# Swapping side chains on a nanobody against a PIN family toxin

The target is a putative toxin-antitoxin system toxin component of the PIN family: MKVVLDTNTLVSATIAKGNEFELLRKARNNEFELILSLGILDEFEDVISRKRFGYGKESINRAVDAIIGIAEIVEPTEKIDVIKEDPDDNKILECALCGKVDYIVSGDHHLFDLEEYMGIKIVRTRKMLEILEKD

The starting nanobody, numbered sequentially along its chain: QVQLVESGGGLVQAGGSLRLSCTASGYGDSIPLMAWYRQAPGKERELVAAIAYLLPTNYADSVKGRFTISRDNTKNTVSLQMDSLKPEDTAVYYCNALLFDARTGEEYDFWGQGTQVTVSS

Predicted starting complex, target first:
């Protein structure tokens, strides 16, 4: 089973212990294949670099490296322009299509309200955990 | 509603130690990023230390090696052990909880009332 996590899910997983952390833990334990792109990782790095978190460059680099160690990194070659309101959300679709994933995990309403894109189902974190527990 | 209650402040001689404690409640199933901030008179509030789950513990350069943040999940308590205190550590110390909304990317801060730490020479 192949899954893309959106940027905010990755951020939540790294700073807090909750459902997003549990998803990342399951990926680390090989309970599913986490698929990401460099574009998603760049956005993740940008968010955790915000001054309010107070991390220096070396700590941020270690966090990014830890995610790279869990995920399979793909390189999308086709641009998608389905979501007009937030172009960064199209990067999630690009990664998911390139990686031929089964699911996208996102709570962003632009992505979530699509429900499905080209056979790829879009679910929230709790639903993804329920799907993984069935298998 | 997130609620944070600090304790442990006071007056101490330079070179001494204090241990601040913050008890957190109301954050539901997700344990948030917890931090200590401080604000000296006439200065901006600044980060002292933060503790997260997968990210490393973070310290301001001015306190590295002297201060230690720790978490006790069984008591829902975050502590700041402050050793080798200096007069420049004099400030009001605030406990902070940061909630990150995975849907919107919005950040929400919750603050304690603050506890005074005074370091005399």
């Amino acid at each position: 089973m192949k899954v893309v996590l959106d940027t905010n899910t990755l951020v939540s997983a790294t700073i807090a212990k909750g459902n997003e952390f549990e998803l990342l833990r399951k990926a680390r334990n090989n309970e599913f294949e986490l698929i990401l792109s460099l574009g998603i990782l760049d956005e993740f790095e940008d968010v955790i670099s915000r001054k309010r978190f107070g991390y220096g460059k070396e700590s941020i680099n270690r966090a990014v490296d830890a995610i790279i160690g869990i995920a399979e990194i793909v390189e999308p070659t086709e641009k998608i322009d389905v979501i007009k309101e937030d172009p960064d959300d199209n990067k999630i679709l690009e990664c998911a299509l390139c990686g031929k994933v089964d699911y996208i995990v996102s709570g962003d309403h632009h992505l979530f309200d699509l429900e499905e894109y080209m056979g790829i189902k879009i679910v929230r974190t709790r639903k993804m955990l329920e799907i993984l527990e069935k298998d | 509603q997130v609620q944070l209650v600090e304790s442990g402040g006071g007056l101490v001689q330079a070179g001494g130690s204090l241990r601040l404690s913050c008890t957190a409640s109301g954050y539901g199933d997700s344990i948030p990023l917890m931090a200590w901030y401080r604000q000296a008179p006439g200065k901006e509030r600044e980060l002292v230390a933060a503790i997260a789950y997968l990210l490393p513990t973070n310290y301001a350069d001015s306190v590295k090696g002297r201060f230690t943040i720790s978490r006790d999940n069984t008591k829902n308590t975050v502590s700041l052990q402050m050793d080798s205190l200096k007069p420049e550590d004099t400030a009001v110390y605030y406990c902070n909880a940061l909630l990150f909304d995975a849907r919107t990317g919005e950040e929400y801060d919750f603050w304690g009332q603050g506890t005074q730490v005074t370091v005399s020479s």

Every structure and every effect on binding here is a computational prediction, not a measurement.

## A52W/A102G

The binder's A52, in CDR2, rests against target I15, and its A102, in CDR3, against target E20. Is A52W/A102G predicted to strengthen or weaken binding?

To weaken it. The candidate cannot be placed reliably, so no contacts explain why. Tryptophan may be too bulky here, or glycine may loosen the loop.

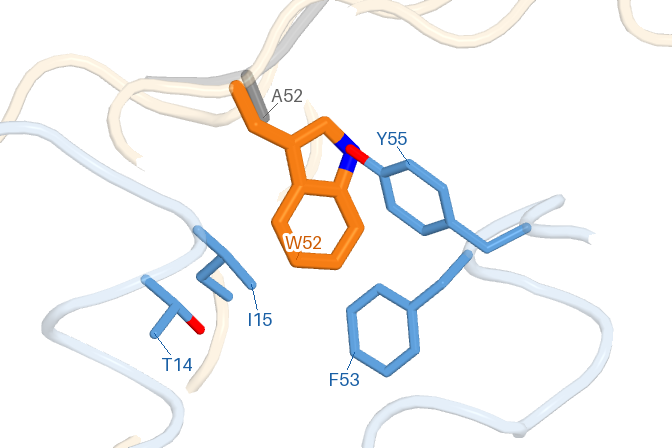
A52W beside target T14, I15, F53 and Y55, with the old side chain gray, the new one orange and target residues blue. The close-ups each come from a single predicted structure, whose polar contacts are dashed; the description keeps to bonds found in a majority of the models.

## I31E/R103A

In CDR1, I31 touches target K17 and shares a backbone hydrogen bond with it. In CDR3, R103 meets target G107 and R124. What does I31E/R103A do to predicted binding?

It improves it, and this becomes the working design. E31 keeps the K17 contacts, while A103 keeps G107 and no longer holds a positive charge beside R124. Relieved repulsion is a plausible reason, as is placing an acid near lysine, but neither swap is tested alone.

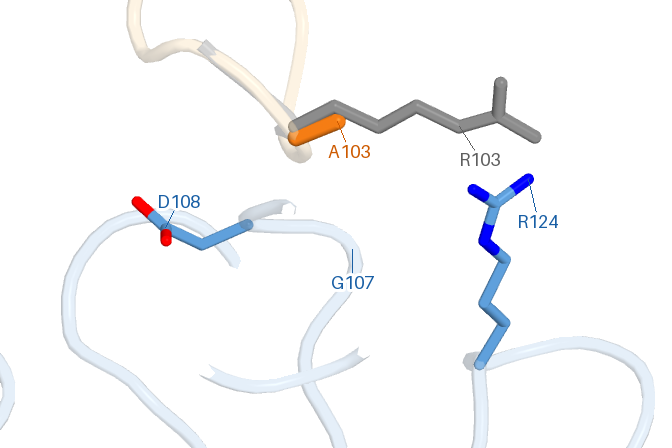
R103A beside target G107, D108 and R124.

## F100R/E107N

In CDR3, F100 lies against target N8, V11, S12 and I15, and E107 forms salt bridges with target R50 and R52. Should we expect F100R/E107N to bind more or less avidly than the working design?

Far less avidly, by prediction. R100 hydrogen-bonds to target N8, T9 and S12 and pairs with E20, but leaves V11 and I15. N107 loses the salt bridges. The new polar bonds apparently cannot repay the lost hydrophobic contact and charge pairing.

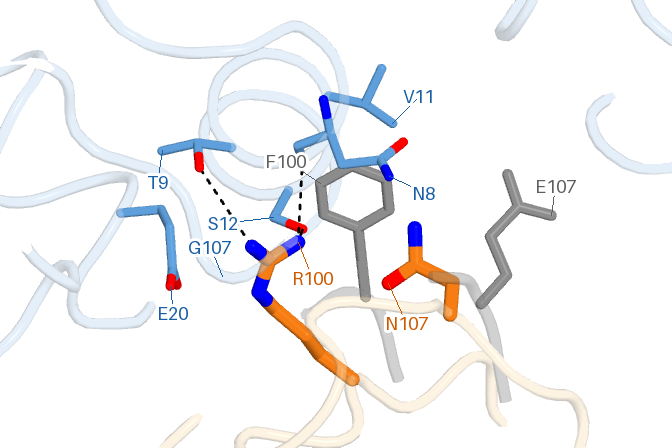
F100R/E107N, with the old binder laid onto the new pose, near target N8, T9, V11, S12 and E20.

## L33H/F100Q

L33, in CDR1, touches target F53, while the binder's F100 covers the patch around target V11 and I15. What would you anticipate from L33H/F100Q?

A decline in predicted binding. H33 leaves F53 and hydrogen-bonds to target I15 and Y55, while Q100 bonds to target S12 but gives up N8 and I15. Both swaps put polar groups on surfaces that probably prefer hydrophobic cover.

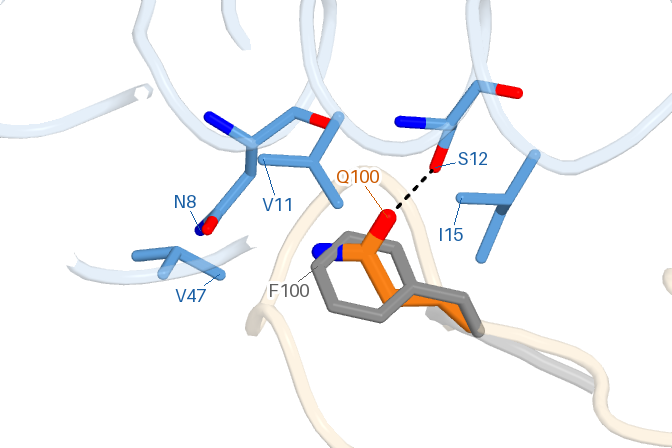
F100Q among target N8, V11, S12, I15 and V47.

## P56M/A102T

P56, in CDR2, sits against target S59, and the binder's A102 against target E20. Does P56M/A102T strengthen or weaken modelled binding?

It weakens it greatly. M56 adds target T14 and Y55, and T102 adds a backbone bond to target N8, yet binder L55 loses its backbone bond to T14. The contacts hardly explain so large a fall; perhaps proline's stiffness holds CDR2 in shape.

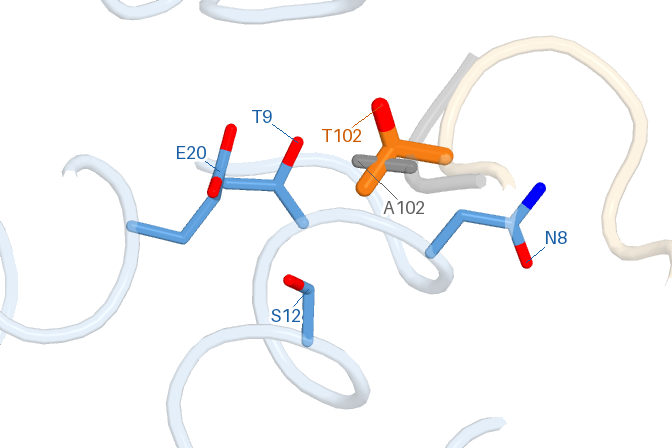
A102T near target N8, T9, S12 and E20.

## A103Q/T104I

In CDR3, A103 contacts target G107, and T104 only grazes target N8. What does A103Q/T104I do to binding?

It is predicted to impair it. The new residues make the same contacts, though neighboring A102 shifts from target E20 to N8. The larger side chains gain nothing visible, and the cause of the decline is unclear.

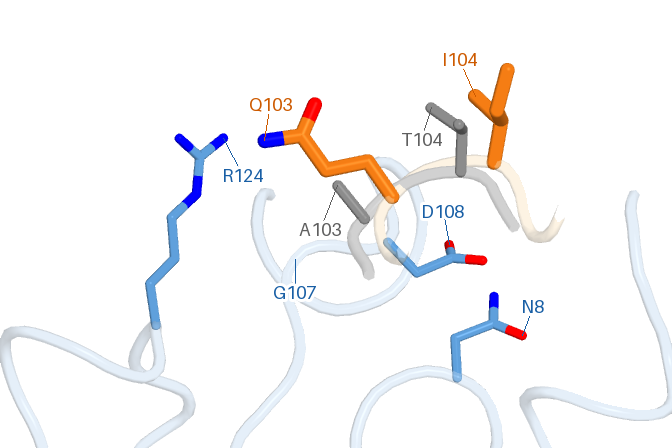
A103Q/T104I near target N8, G107, D108 and R124.

## L33D/A52T

The binder's L33 and A52 touch target F53 and I15, respectively. Will L33D/A52T bind more or less avidly?

Far less avidly, the prediction says, and no trustworthy arrangement of the complex emerges. Burying aspartate's charge against phenylalanine is probably costly, and branched threonine may crowd I15.

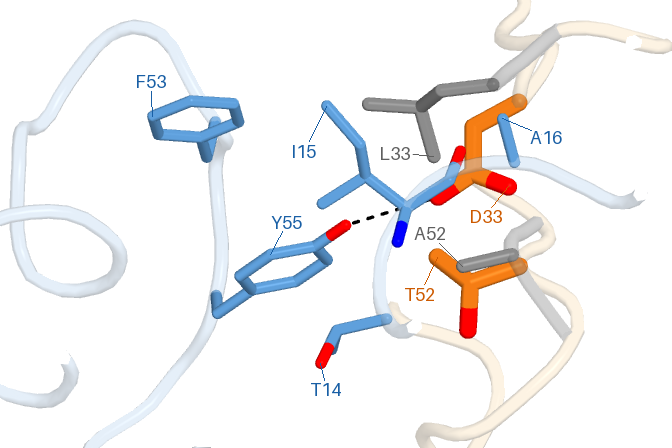
L33D/A52T beside target T14, I15, F53 and Y55.

## E31V/L98A

The binder's E31 lies along target K17, and L98, in CDR3, leans on target R52 and F53. What outcome would you expect from E31V/L98A?

A steep decline in computed binding, with a placement too uncertain to read. Alanine may leave a gap over R52 and F53. Valine resembles the starting isoleucine at 31, which makes L98A the likelier cause, though that is an inference.

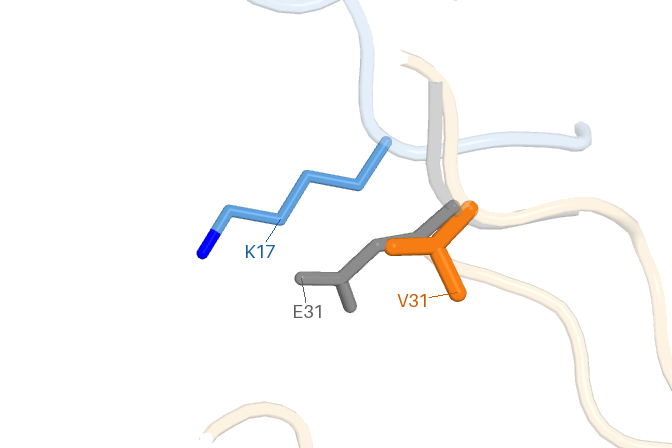
E31V beside target K17.

## L55M/T104A

L55, in CDR2, touches target T14, Y55 and A63 and bonds to the T14 backbone. Binder T104 brushes target N8. Is L55M/T104A predicted to strengthen or weaken binding?

To weaken it. M55 additionally reaches target I48, S59 and I60, and A104 still brushes N8. Elsewhere, binder E107 loses its salt bridge to target R52, which may outweigh the broader contact.

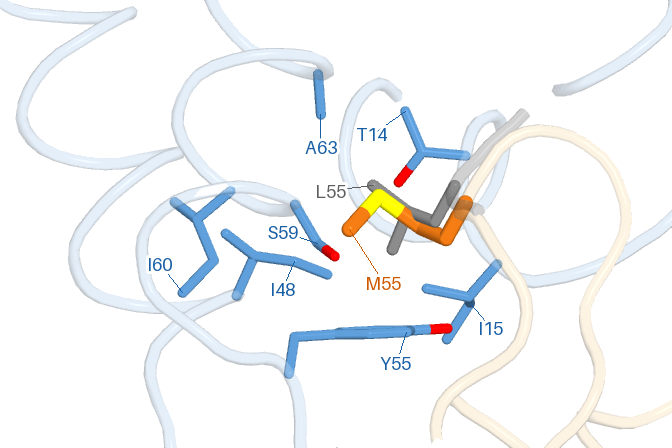
L55M among target T14, I48, Y55, S59, I60 and A63.

## E31Y/A103H

The binder's E31 meets target K17, and its A103 meets target G107. How does E31Y/A103H affect binding?

It impairs modelled binding. Y31 preserves the K17 contacts and H103 reaches target R124, while binder L55 loses its packing against target T14. Removing the acid near K17 could cost something, as could returning bulk beside R124.

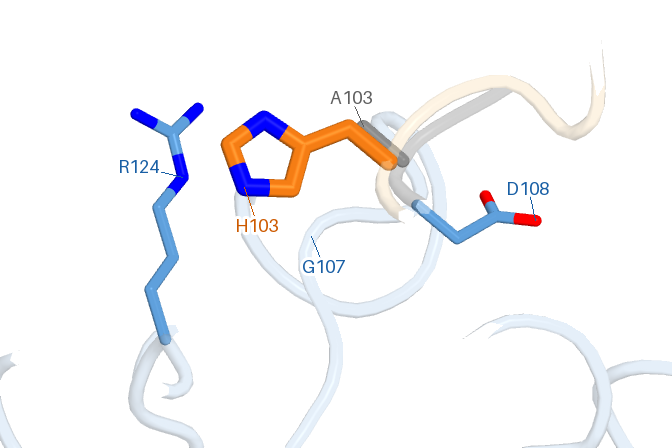
A103H beside target G107, D108 and R124.

## L54T/T104N

L54, in CDR2, bonds backbone to backbone with target T14 and nestles against T14, F21 and L24. Binder T104 skims target N8. Would L54T/T104N bind more or less avidly?

Less avidly, as computed. T54 keeps F21 and a hydrogen bond to T14 but leaves L24, and neighboring L55 loses its own T14 bond. N104 stays peripheral. A short, branched residue at 54 may seat CDR2 less well.

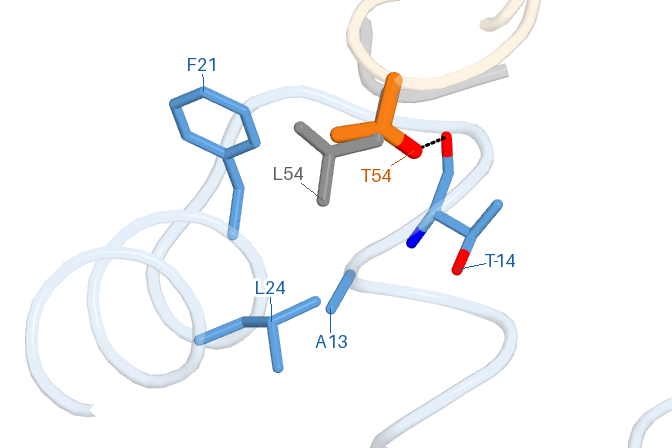
L54T near target A13, T14, F21 and L24.

## L33I/L55Y

Binder L33 touches target F53, while binder L55 bonds to the backbone of target T14 and touches target Y55 and A63. What would you anticipate from L33I/L55Y?

A predicted decline. I33 adds target I15, and the new tyrosine spreads over I15 and S59 but exchanges the backbone pairing with T14 for a different hydrogen bond. Binder E31 loses target K17 altogether, suggesting that the altered shapes push the loops out of position.

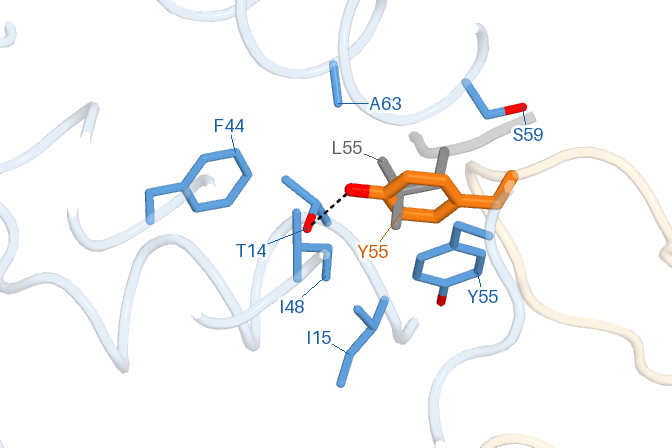
Binder L55Y among target T14, I15, Y55, S59 and A63.

## L33N/F100Y

The binder's L33 rests on target F53, and its F100 on target N8, V11, S12 and I15. Does L33N/F100Y strengthen or weaken predicted binding?

It weakens it sharply. Y100 keeps that patch, adds target V47 and F53, and hydrogen-bonds to N8. N33 abandons F53 for target I15 and Y55, and binder L55 comes away from target T14. Since tyrosine preserves its contacts, suspicion falls on the polar residue at 33.

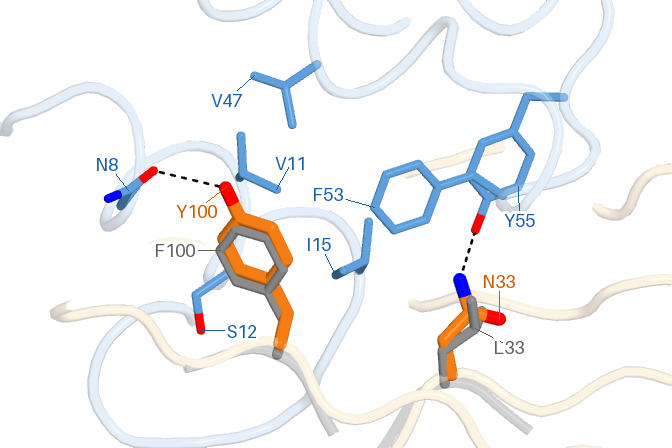
L33N/F100Y among target N8, V11, I15, V47, F53 and Y55.

## L55I/A103R

Binder L55 holds the backbone of target T14 and touches target Y55 and A63, while binder A103 touches target G107. What does L55I/A103R do to binding?

It is predicted to impair it severely. I55 loses T14, and R103 brings positive charge back beside target R124. Branching close to the backbone and charge repulsion may both contribute.

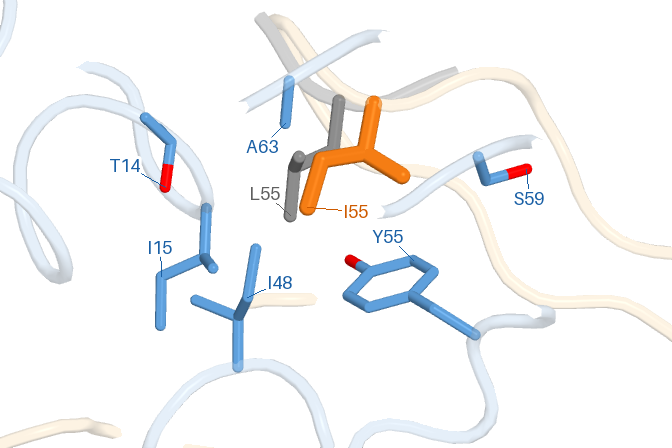
L55I among target T14, Y55, S59 and A63.

## P56I/L98E

The binder's P56 contacts target S59, and its L98 contacts target R52 and F53. Should P56I/L98E bind more or less avidly?

Far less avidly in the prediction, which offers no dependable pose. Glutamate might seem a partner for R52, but it also puts charge against the ring of F53. Losing proline may unsettle CDR2 as well.

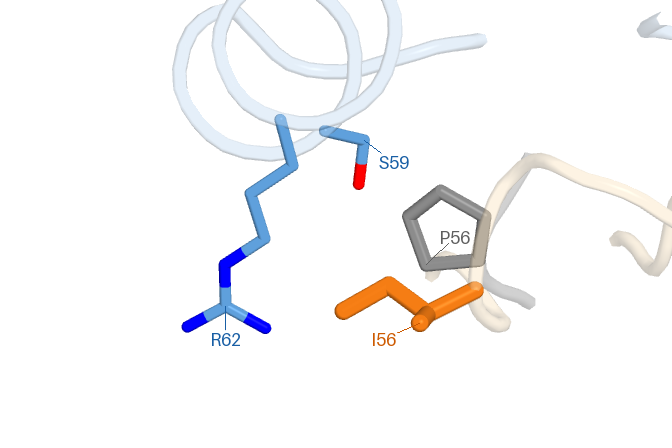
P56I near target S59 and R62.

## F100Y/A102P

Binder F100 covers target N8, V11, S12 and I15, and binder A102 touches target E20. What would you expect from F100Y/A102P?

An improvement in computed binding, and both swaps join the working design. Y100 retains the patch, reaches target V47 and hydrogen-bonds to N8, while P102 keeps E20. Tyrosine offers a polar bond without sacrificing the ring, and proline may steady CDR3. The contrast with L33N/F100Y casts further suspicion on L33N, without showing which swap helps here.

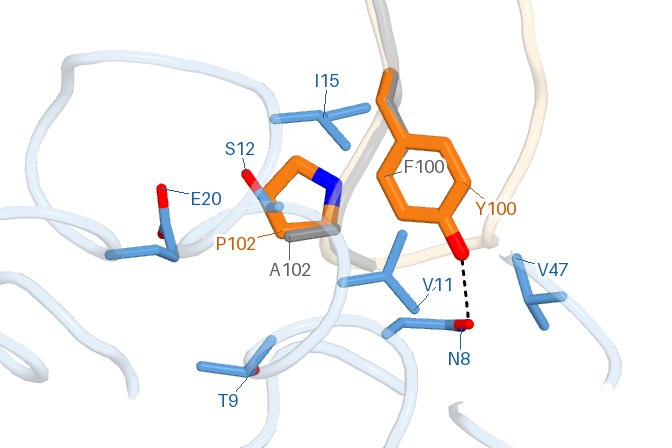
F100Y/A102P among target N8, V11, S12, I15, E20 and V47.

## T57I/D109Q

T57, in CDR2, has no lasting contact with the target, while D109, in CDR3, forms a salt bridge with target R52. Is T57I/D109Q predicted to strengthen or weaken binding?

To weaken it. I57 remains uninvolved, and neutral Q109 scarcely reaches R52. The lost charge pair is the simplest explanation, although binder L55 also loses contacts with target T14, I15 and I48.

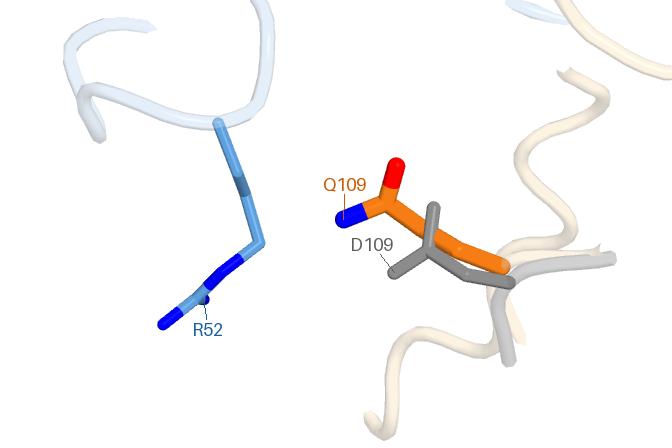
D109Q beside target R52.

## L54E/Y108T

In the working design, L54 touches target T14 and bonds to its backbone, while Y108, in CDR3, makes no consistent contact. Will L54E/Y108T bind more or less avidly?

More avidly, by prediction, so both swaps are kept. E54 retains T14, touches target F21 and forms a salt bridge with target R28. Unlike threonine, glutamate seems long enough to lie along this surface and reach a charge beyond it. T108 finds no steady partner, though an indirect contribution remains possible.

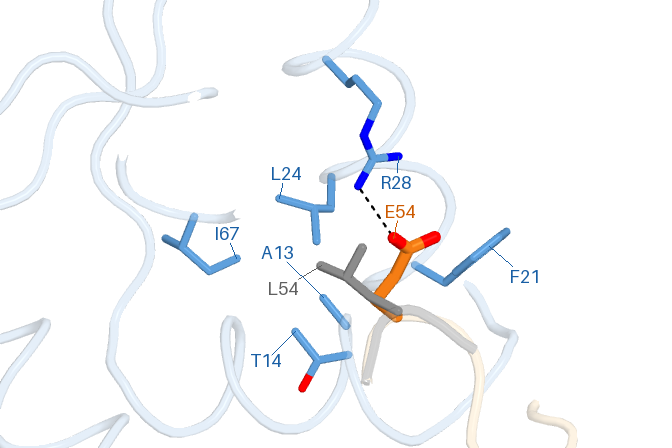
L54E near target T14, F21, L24 and R28.

## What this target wants from a binder

The best design overall carries I31E/L54E/F100Y/A102P/R103A/Y108T and is predicted to bind far better than the start, with a confidently modelled interface.

Its sequence is: QVQLVESGGGLVQAGGSLRLSCTASGYGDSEPLMAWYRQAPGKERELVAAIAYELPTNYADSVKGRFTISRDNTKNTVSLQMDSLKPEDTAVYYCNALLYDPATGEETDFWGQGTQVTVSS

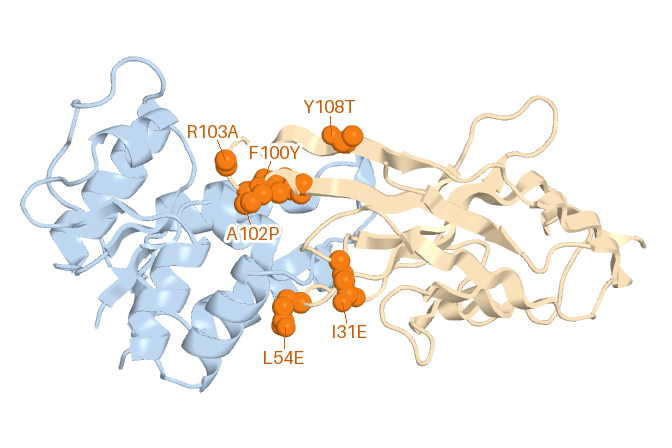
The whole final complex, with the target pale blue, the binder pale orange and side chains that differ from the start as orange spheres.

Because the swaps come in pairs, preferences at single positions are inferences. At the center, the predictions favor well-fitted hydrophobic side chains: binder L33, a small A52, L55 and L98 over target T14, I15, F53 and Y55. They favor an aromatic ring at binder 100, where tyrosine covers target V11, I15 and V47 and bonds to N8. They also favor keeping binder P56 and the backbone bonds from CDR2 to target T14 and from CDR1 to target K17.

Around this center, the predictions favor acids facing the target's basic residues: binder E54 with R28, E107 with R50 and R52, D109 with R52, D29 with R126, and E31 beside K17. Compact residues suit binder 102 and 103, here proline and alanine.

They argue against polar or charged replacements at binder 33, shrinking or charging 98, bulk at 52, reshaping the leucine at 55, removing the ring at 100, neutralizing 107 or 109, and positive charge near target R124. Several candidates gain contacts and still lose predicted affinity, so a new contact looks most useful when the existing ones survive it.